# Substitutions in a Minibinder Against Translation Initiation Factor IF-3

The binder covered a surface of strands, loops and helices on translation initiation factor IF-3 from candidate phyla bacteria, where arginines and lysines lay among exposed hydrophobic side chains. All structures and binding outcomes described here were predicted by computation, not measured.

Target sequence: MRRRRRRRPQKIEKPKAIVLANEEIRFPEIRVISDDGEMLGVMTPAKAAAIAQEKGLDVVVVNPKAEPPVAKFTDVNKFKYQQEKDRRAKKGKKVEVKGVRISIRISENDLLFKARTADKFLAQGNKVRIELLLRGRERENRSFAMQTFDRFIKAMETPVRIEQEASIQRLGLAMVVAKGDAPKEVDETEADA

Starting binder: SMKEEVLERLEDIYKELDDLVEFLERKRKENAGDEEKAEEIQEIILELNEIMTALWNLINKVQ

Predicted starting complex, target first:
Amino acid sequence: MRRRRRRRPQKIEKPKAIVLANEEIRFPEIRVISDDGEMLGVMTPAKAAAIAQEKGLDVVVVNPKAEPPVAKFTDVNKFKYQQEKDRRAKKGKKVEVKGVRISIRISENDLLFKARTADKFLAQGNKVRIELLLRGRERENRSFAMQTFDRFIKAMETPVRIEQEASIQRLGLAMVVAKGDAPKEVDETEADA
Amino acid sequence: SMKEEVLERLEDIYKELDDLVEFLERKRKENAGDEEKAEEIQEIILELNEIMTALWNLINKVQ
């Protein structure tokens, strides 16, 4: 049995899709699908509600844009729950990790072009994986490869935070960055000191 | 071992794709005056980059 007073207030989240059910249905006619999937035909919302009530169910509009709109007999609370569950799954839609590839001796012009590509990926809500293929003896010059990563990060216009620092892997070096909260600092004058 | 041979072959494929992307990047630059053509080439490059990132991840996973 529930306590008289809830121990945790729940913060109301945001806007849910509007669910039209029972007396909320203002269409003159609706096409009705029974709880078992049988098509019952076109009828008034009042008639549909009466039939649904006999079954202990609600009439819920599932396609308001159809002509006539389509409604289904179901438990409105179950329908709202499933719709919210589906919305949360779509809202949790993935943040992708998009690759941007650079070479250890990348020219300044190519670096800037790829930095703008990385800026676009971050603006789209994605993370960026900066991949530096190391061929042959290039694997021996990690210091220069790290300088190339530093050049790339500085060329980006989007503030970034490093999610995975550069690490050596089978193909070379990779680093993962995401959109940061703070703007880029002009720390270069201090580094020169 | 079979695992190491698979990794070496995947790495070779990755390097061939890298060479192809480098070729396409040159062609994009050669077509800088034709914006529509350059954009078509760039779209191919971006799709190849997605494939190559997946391949890089596969190589790490097999390792």
């Amino acid at each position: 049995m529930r306590r008289r007073r809830r121990r945790r207030p729940q913060k109301i989240e945001k806007p849910k899709a509007i669910v039209l059910a029972n007396e909320e249905i203002r269409f003159p006619e609706i096409r009705v699908i029974s709880d078992d999937g049988e098509m019952l035909g076109v009828m008034t919302p009042a008639k549909a509600a009466a039939i649904a009530q006999e079954k202990g169910l609600d009439v819920v509009v599932v396609n308001p844009k159809a002509e006539p709109p389509v409604a289904k007999f179901t438990d409105v609370n179950k329908f709202k729950y499933q719709q919210e569950k589906d919305r949360r799954a779509k809202k949790g839609k993935k943040v992708e990790v998009k690759g941007v590839r650079i070479s250890i001796r990348i020219s300044e012009n190519d670096l800037l072009f790829k930095a703008r590509t990385a800026d676009k990926f971050l603006a789209q809500g994605n993370k960026v994986r900066i991949e530096l293929l190391l061929r042959g003896r290039e694997r021996e010059n990690r210091s220069f490869a790290m300088q190339t990563f530093d050049r790339f990060i500085k060329a980006m216009e989007t503030p970034v935070r490093i999610e995975q620092e550069a690490s050596i892997q089978r193909l070379g070096l990779a680093m993962v960055v995401a959109k940061g909260d703070a703007p880029k600092e002009v720390d270069e004058t201090e580094a020169d000191a | 071992s079979m695992k190491e041979e698979v990794l070496e072959r995947l790495e070779d494929i990755y390097k061939e794709l890298d060479d192809l992307v480098e070729f396409l990047e040159r062609k994009r630059k050669e077509n800088a005056g034709d914006e529509e053509k350059a954009e078509e080439i760039q779209e191919i490059i971006l799709e190849l980059n997605e494939i190559m990132t997946a391949l890089w991840n596969l190589i790490n996973k097999v390792q």

The binder's 63 residues formed two contacting helices; every residue numbered above 63 here belongs to the target. Each step modified the parent sequence, the best design up to that point.

## Step 1: E8Y/D18W/N60Y

Binder E8 grazed target R170, D18 formed salt bridges with R101 and R135, and N60 hydrogen-bonded to Q169. For E8Y/D18W/N60Y, predicted binding worsened, and the parent stayed. W18 lay against R101 and L133, and Y60 against Q169, but these contacts probably could not repay the lost polar bonds.

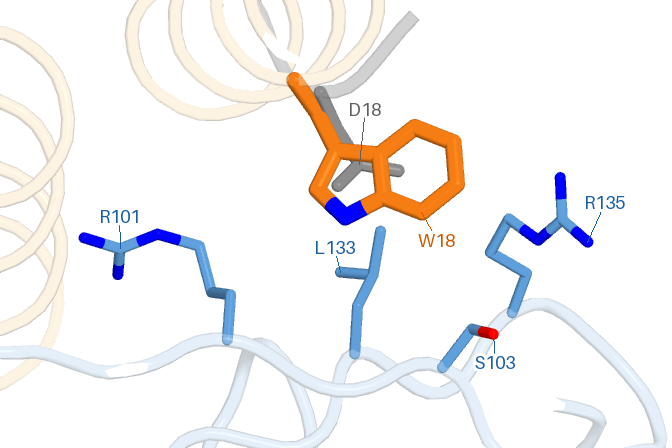
D18W is shown near target R101, L133 and R135, with the old side chain gray, the new one orange and target residues blue. The close-ups each come from a single predicted structure, whose polar contacts are dashed; the description keeps to bonds found in a majority of the models.

## Step 2: D19E/E25W/E50S

D19, E25 and E50 paired with target R135, K114 and K98, respectively. In the presence of D19E/E25W/E50S, modelled binding appeared diminished, and the variant was dropped. W25 reached F113, but those salt bridges vanished, a likely cost on so basic a surface.

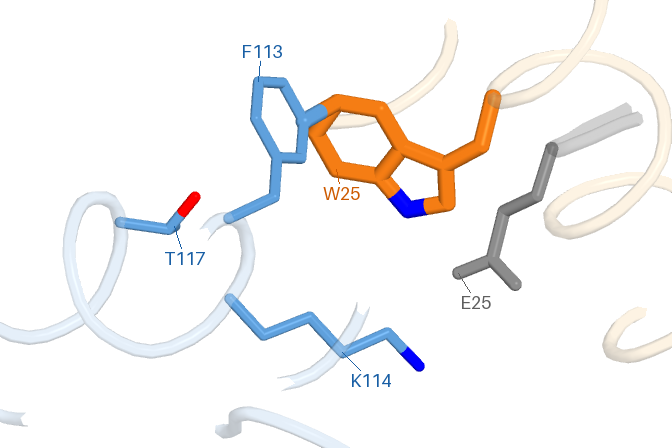
E25W is shown with target F113, K114 and T117.

## Step 3: K15Y/F23Y

K15 touched target R135 and made a backbone hydrogen bond with it; F23 had no lasting target contact. In the K15Y/F23Y variant, the predicted hold was essentially unchanged, so the parent stayed. Y15 rested against L133, R135 and L171, perhaps offsetting the lost bond.

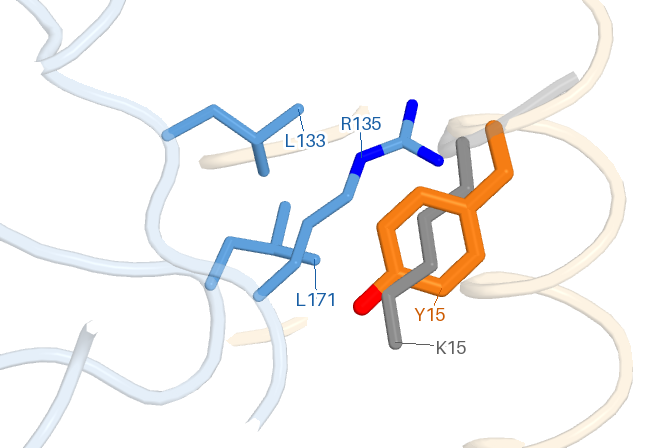
K15Y is shown with target L133, R135 and L171.

## Step 4: K15R/D19F/N49H

K15 and D19 engaged target R135, while N49 hydrogen-bonded to R101. With K15R/D19F/N49H, computed binding worsened sharply, and the variant was discarded. It could not be placed reliably on the target, leaving no contacts to explain the result.

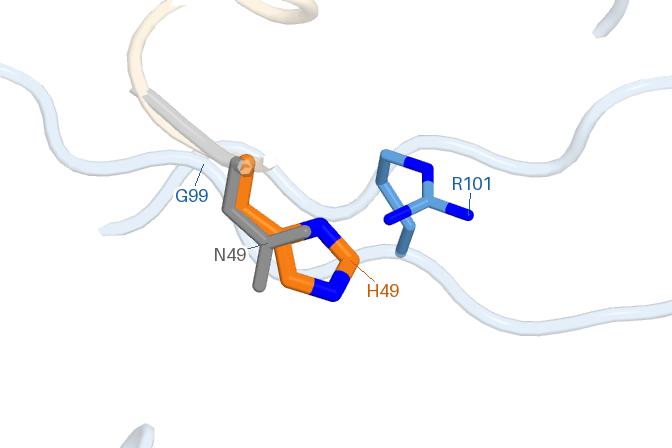
N49H is laid onto the parent's pose beside target G99 and R101.

## Step 5: D18Y/T53R/N57W

D18 bridged target R101 and R135, T53 hydrogen-bonded to E131, and N57 to R129. In the presence of D18Y/T53R/N57W, predicted binding was diminished, and the parent remained. Y18 leaned on R101 and L133, R53 reached V97 and R129, and W57 found no stable partner. Losing the original polar pairings probably outweighed these contacts.

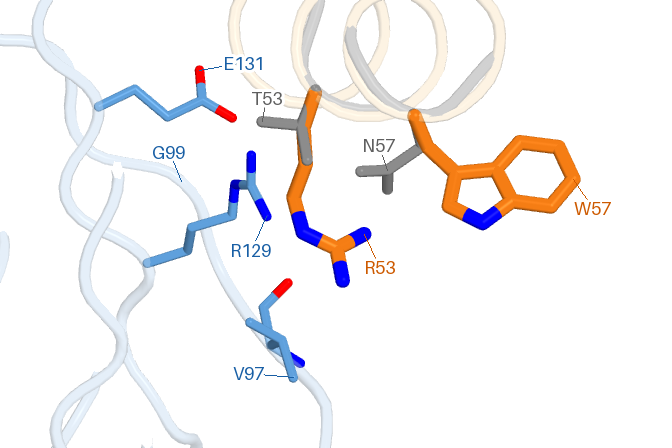
T53R/N57W is shown near target V97, R129 and E131, with the old binder laid onto the new pose.

## Step 6: Y14F/M52G

Y14 lay against target L133 and L171, and M52 against R101. In the Y14F/M52G variant, the modelled hold was stronger, and it became the parent sequence. F14 kept both leucines and added R101, which G52 scarcely reached. Binder W56 gained L133, and N60 bonded to the R170 backbone. Trimming bulk may have let the helices settle better, though neither substitution was tested alone.

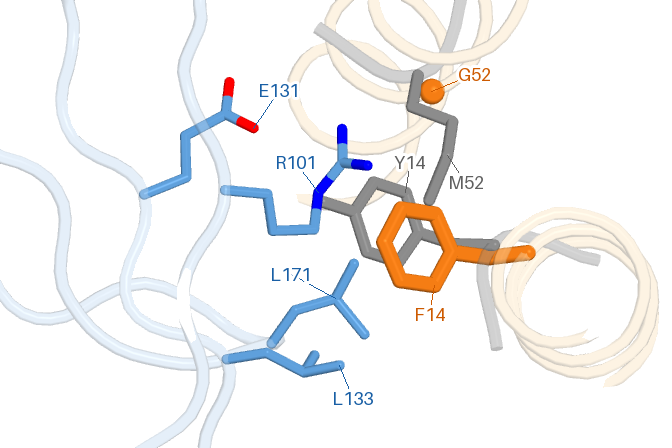
Y14F/M52G is shown with target R101, E131, L133 and L171.

## Step 7: L7Y/F14I/K29R

L7 touched target R170, F14 contacted R101, L133 and L171, and K29 paired with D110. For L7Y/F14I/K29R, predicted binding worsened greatly, and the parent stayed. The binder shifted, I14 lost both leucines, and the salt bridges from position 29 to D110, E11 to R170 and D18 to R135 broke. Isoleucine may have been too short to replace the ring.

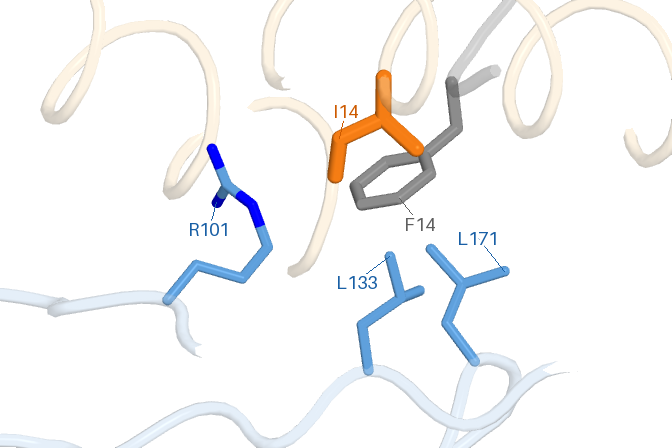
F14I is shown with target R101, L133 and L171.

## Step 8: K15Y/N60D

K15 now lacked a steady partner, while N60 touched target Q169 and bonded to the R170 backbone. In the presence of K15Y/N60D, computed binding appeared enhanced, and both substitutions were carried forward. Y15 met L133 and R135 and hydrogen-bonded to R139, binder D19 and E22 paired with R135, and D60 kept only Q169. The R139 bond, absent in step 3, may have helped, as may the more negative charge.

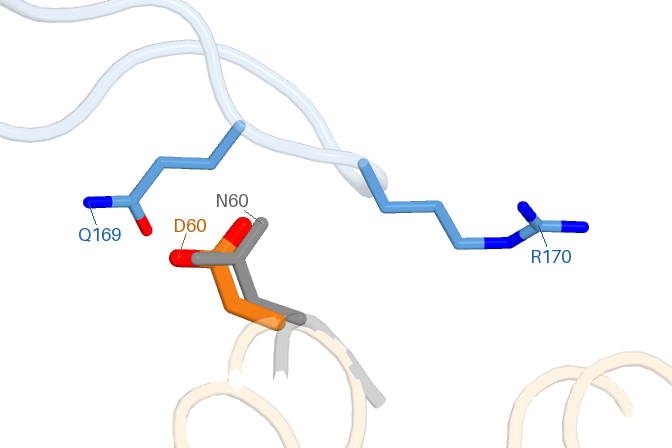
N60D is shown with target Q169 and R170.

## Step 9: E25N/I59W/D60L

E25 paired with target K114, I59 rested on R170 and L171, and D60 touched Q169. In the E25N/I59W/D60L variant, the predicted hold was much weaker, and the parent remained. N25 bonded to D110 instead, and W59 added Q169, which L60 only brushed. Removing two acids while putting more bulk against the target loop plausibly did the damage.

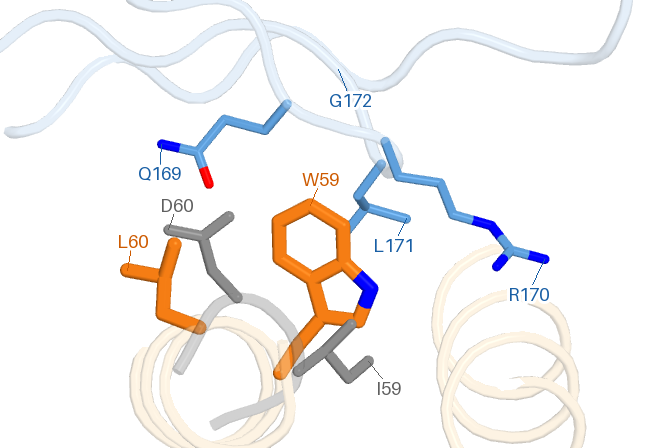
I59W/D60L is shown with target Q169, R170, L171 and G172.

## Step 10: E50D/N57K/D60E

E50 paired with target K98, N57 hydrogen-bonded to R129, and D60 touched Q169. With E50D/N57K/D60E, modelled binding improved, giving a new parent sequence. D50 kept its salt bridge, K57 lay along R129 without the hydrogen bond, and E60 regained the bond to the R170 backbone. Glutamate's longer reach is a possible explanation, but it was not isolated.

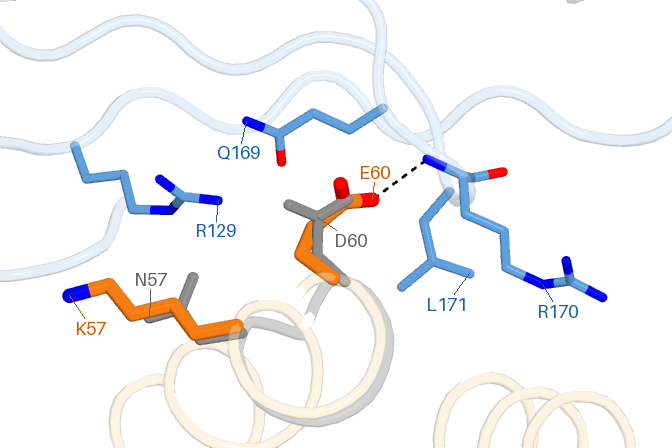
N57K/D60E is shown with target R129, Q169 and R170.

## Step 11: E8D/K29N/G52D

E8 and G52 only grazed target R170 and R101, respectively, and K29 paired with D110. In the presence of E8D/K29N/G52D, predicted binding appeared diminished, and the variant was dropped. D8 formed a salt bridge with R170, and D52 with R101. However, the D110 pairing broke, D19 lost its bridge to R135, and D18 left L133, which may have cancelled the gains.

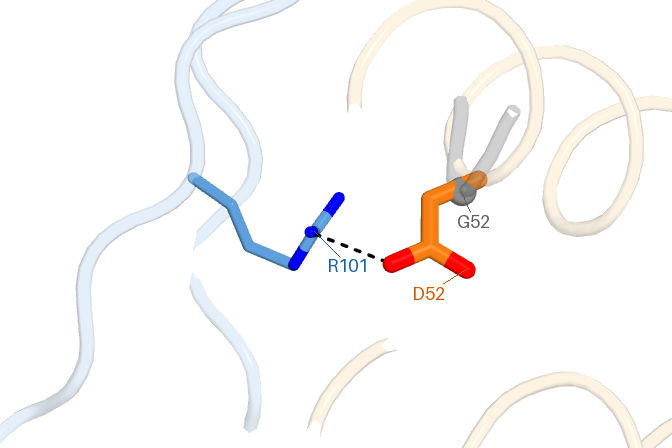
G52D is shown with target R101.

## Step 12: D18V/E22R/R28S

D18 bridged target R101 and R135, E22 brushed R135, and R28 lay against F113. In the D18V/E22R/R28S variant, the computed hold was far weaker, and the parent stayed. No dependable bound arrangement emerged, so any reason is tentative, but the substitutions removed two acids and added a positive charge near target arginines.

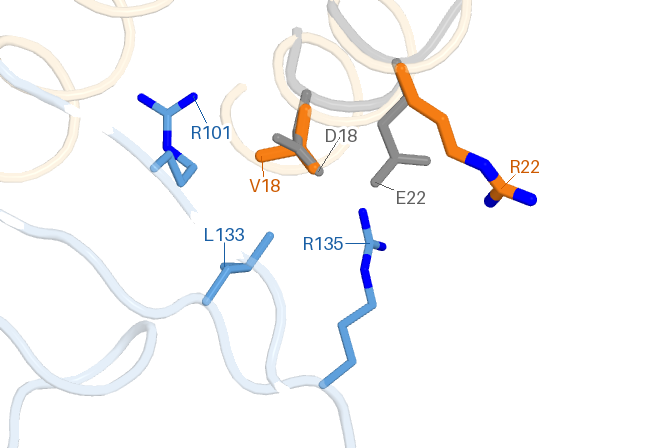
D18V/E22R is laid onto the parent's pose beside target R101, L133 and R135.

## Step 13: L7S/F14Y

L7 touched target R170, and F14 contacted R101, L133 and L171. For L7S/F14Y, predicted binding worsened, and neither substitution was kept. S7 hydrogen-bonded to R170, and Y14 to R101 while retaining the ring contacts. Hydroxyl groups give up water on entering an interface, and the new bonds may not have covered that cost.

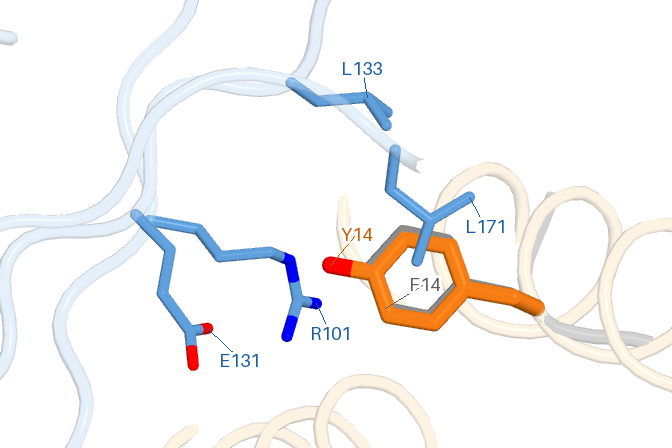
F14Y is shown with target R101, E131, L133 and L171.

## Step 14: R28Y/N49R

R28 rested on target F113, and N49 hydrogen-bonded to R101. In the presence of R28Y/N49R, modelled binding appeared greatly diminished, and the parent remained. Y28 kept F113, binder Q42 lost it, and R49 made only glancing contacts. Replacing a hydrogen-bond partner of R101 with a like charge probably contributed.

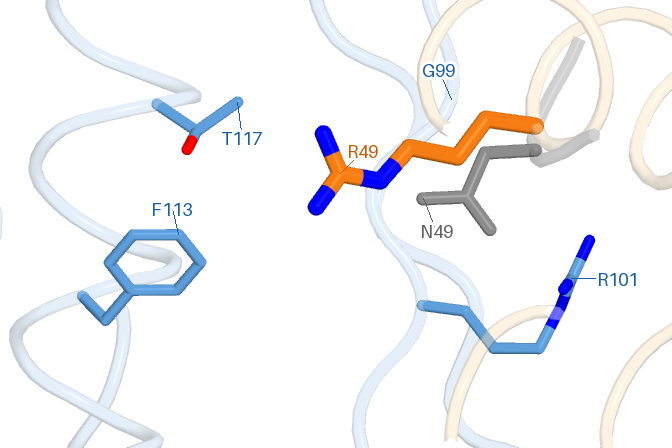
N49R is shown with target G99, R101, F113 and T117.

## Step 15: L7D/R28Y/E60Y

L7 touched target R170, R28 touched F113, and E60 met Q169 and bonded to the R170 backbone. In the L7D/R28Y/E60Y variant, the predicted hold was much weaker, and it was discarded. Y28 kept F113 and Y60 kept Q169, but the backbone bond disappeared and D7 hardly reached R170, suggesting a loosened grip on that loop.

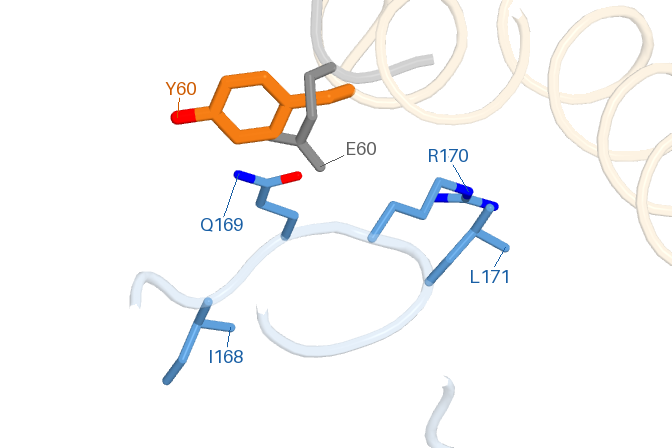
E60Y is shown with target I168, Q169, R170 and L171.

## What the predictions favor

The best design came from step 10. It carried Y14F/K15Y/E50D/M52G/N57K/N60E and was predicted to bind far better than the start, with a confidently modelled interface.

Final binder: SMKEEVLERLEDIFYELDDLVEFLERKRKENAGDEEKAEEIQEIILELNDIGTALWKLIEKVQ

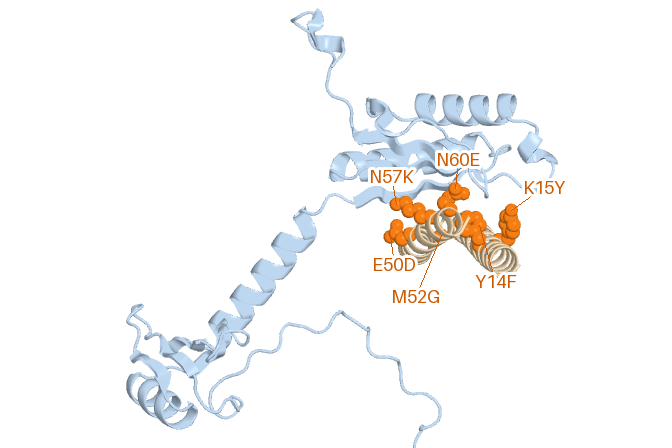
The final complex is shown with the target pale blue, the binder pale orange and side chains that differ from the start as orange spheres.

Because substitutions came in groups, preferences at single positions remain inferences. The predictions favored a hydrophobic center, with binder F14, Y15, W56 and I59 together covering target L133 and L171. Around it they favored acids facing basic residues: E4 and E11 at R170, D18 at R101 and R135, D19 at R135, E25 at K114, and D50 at K98. Binder N49, T53 and E60 supplied hydrogen bonds, L7 gave R170 a nonpolar neighbor, R28 covered F113, and K29 paired with D110.

The predictions disfavored variants that traded interface acids for hydrophobic or aromatic side chains, removed the ring at position 14, enlarged N49, or made position 7 small and polar. New salt bridges or hydrogen bonds did not ensure a predicted gain when established contacts were lost in exchange.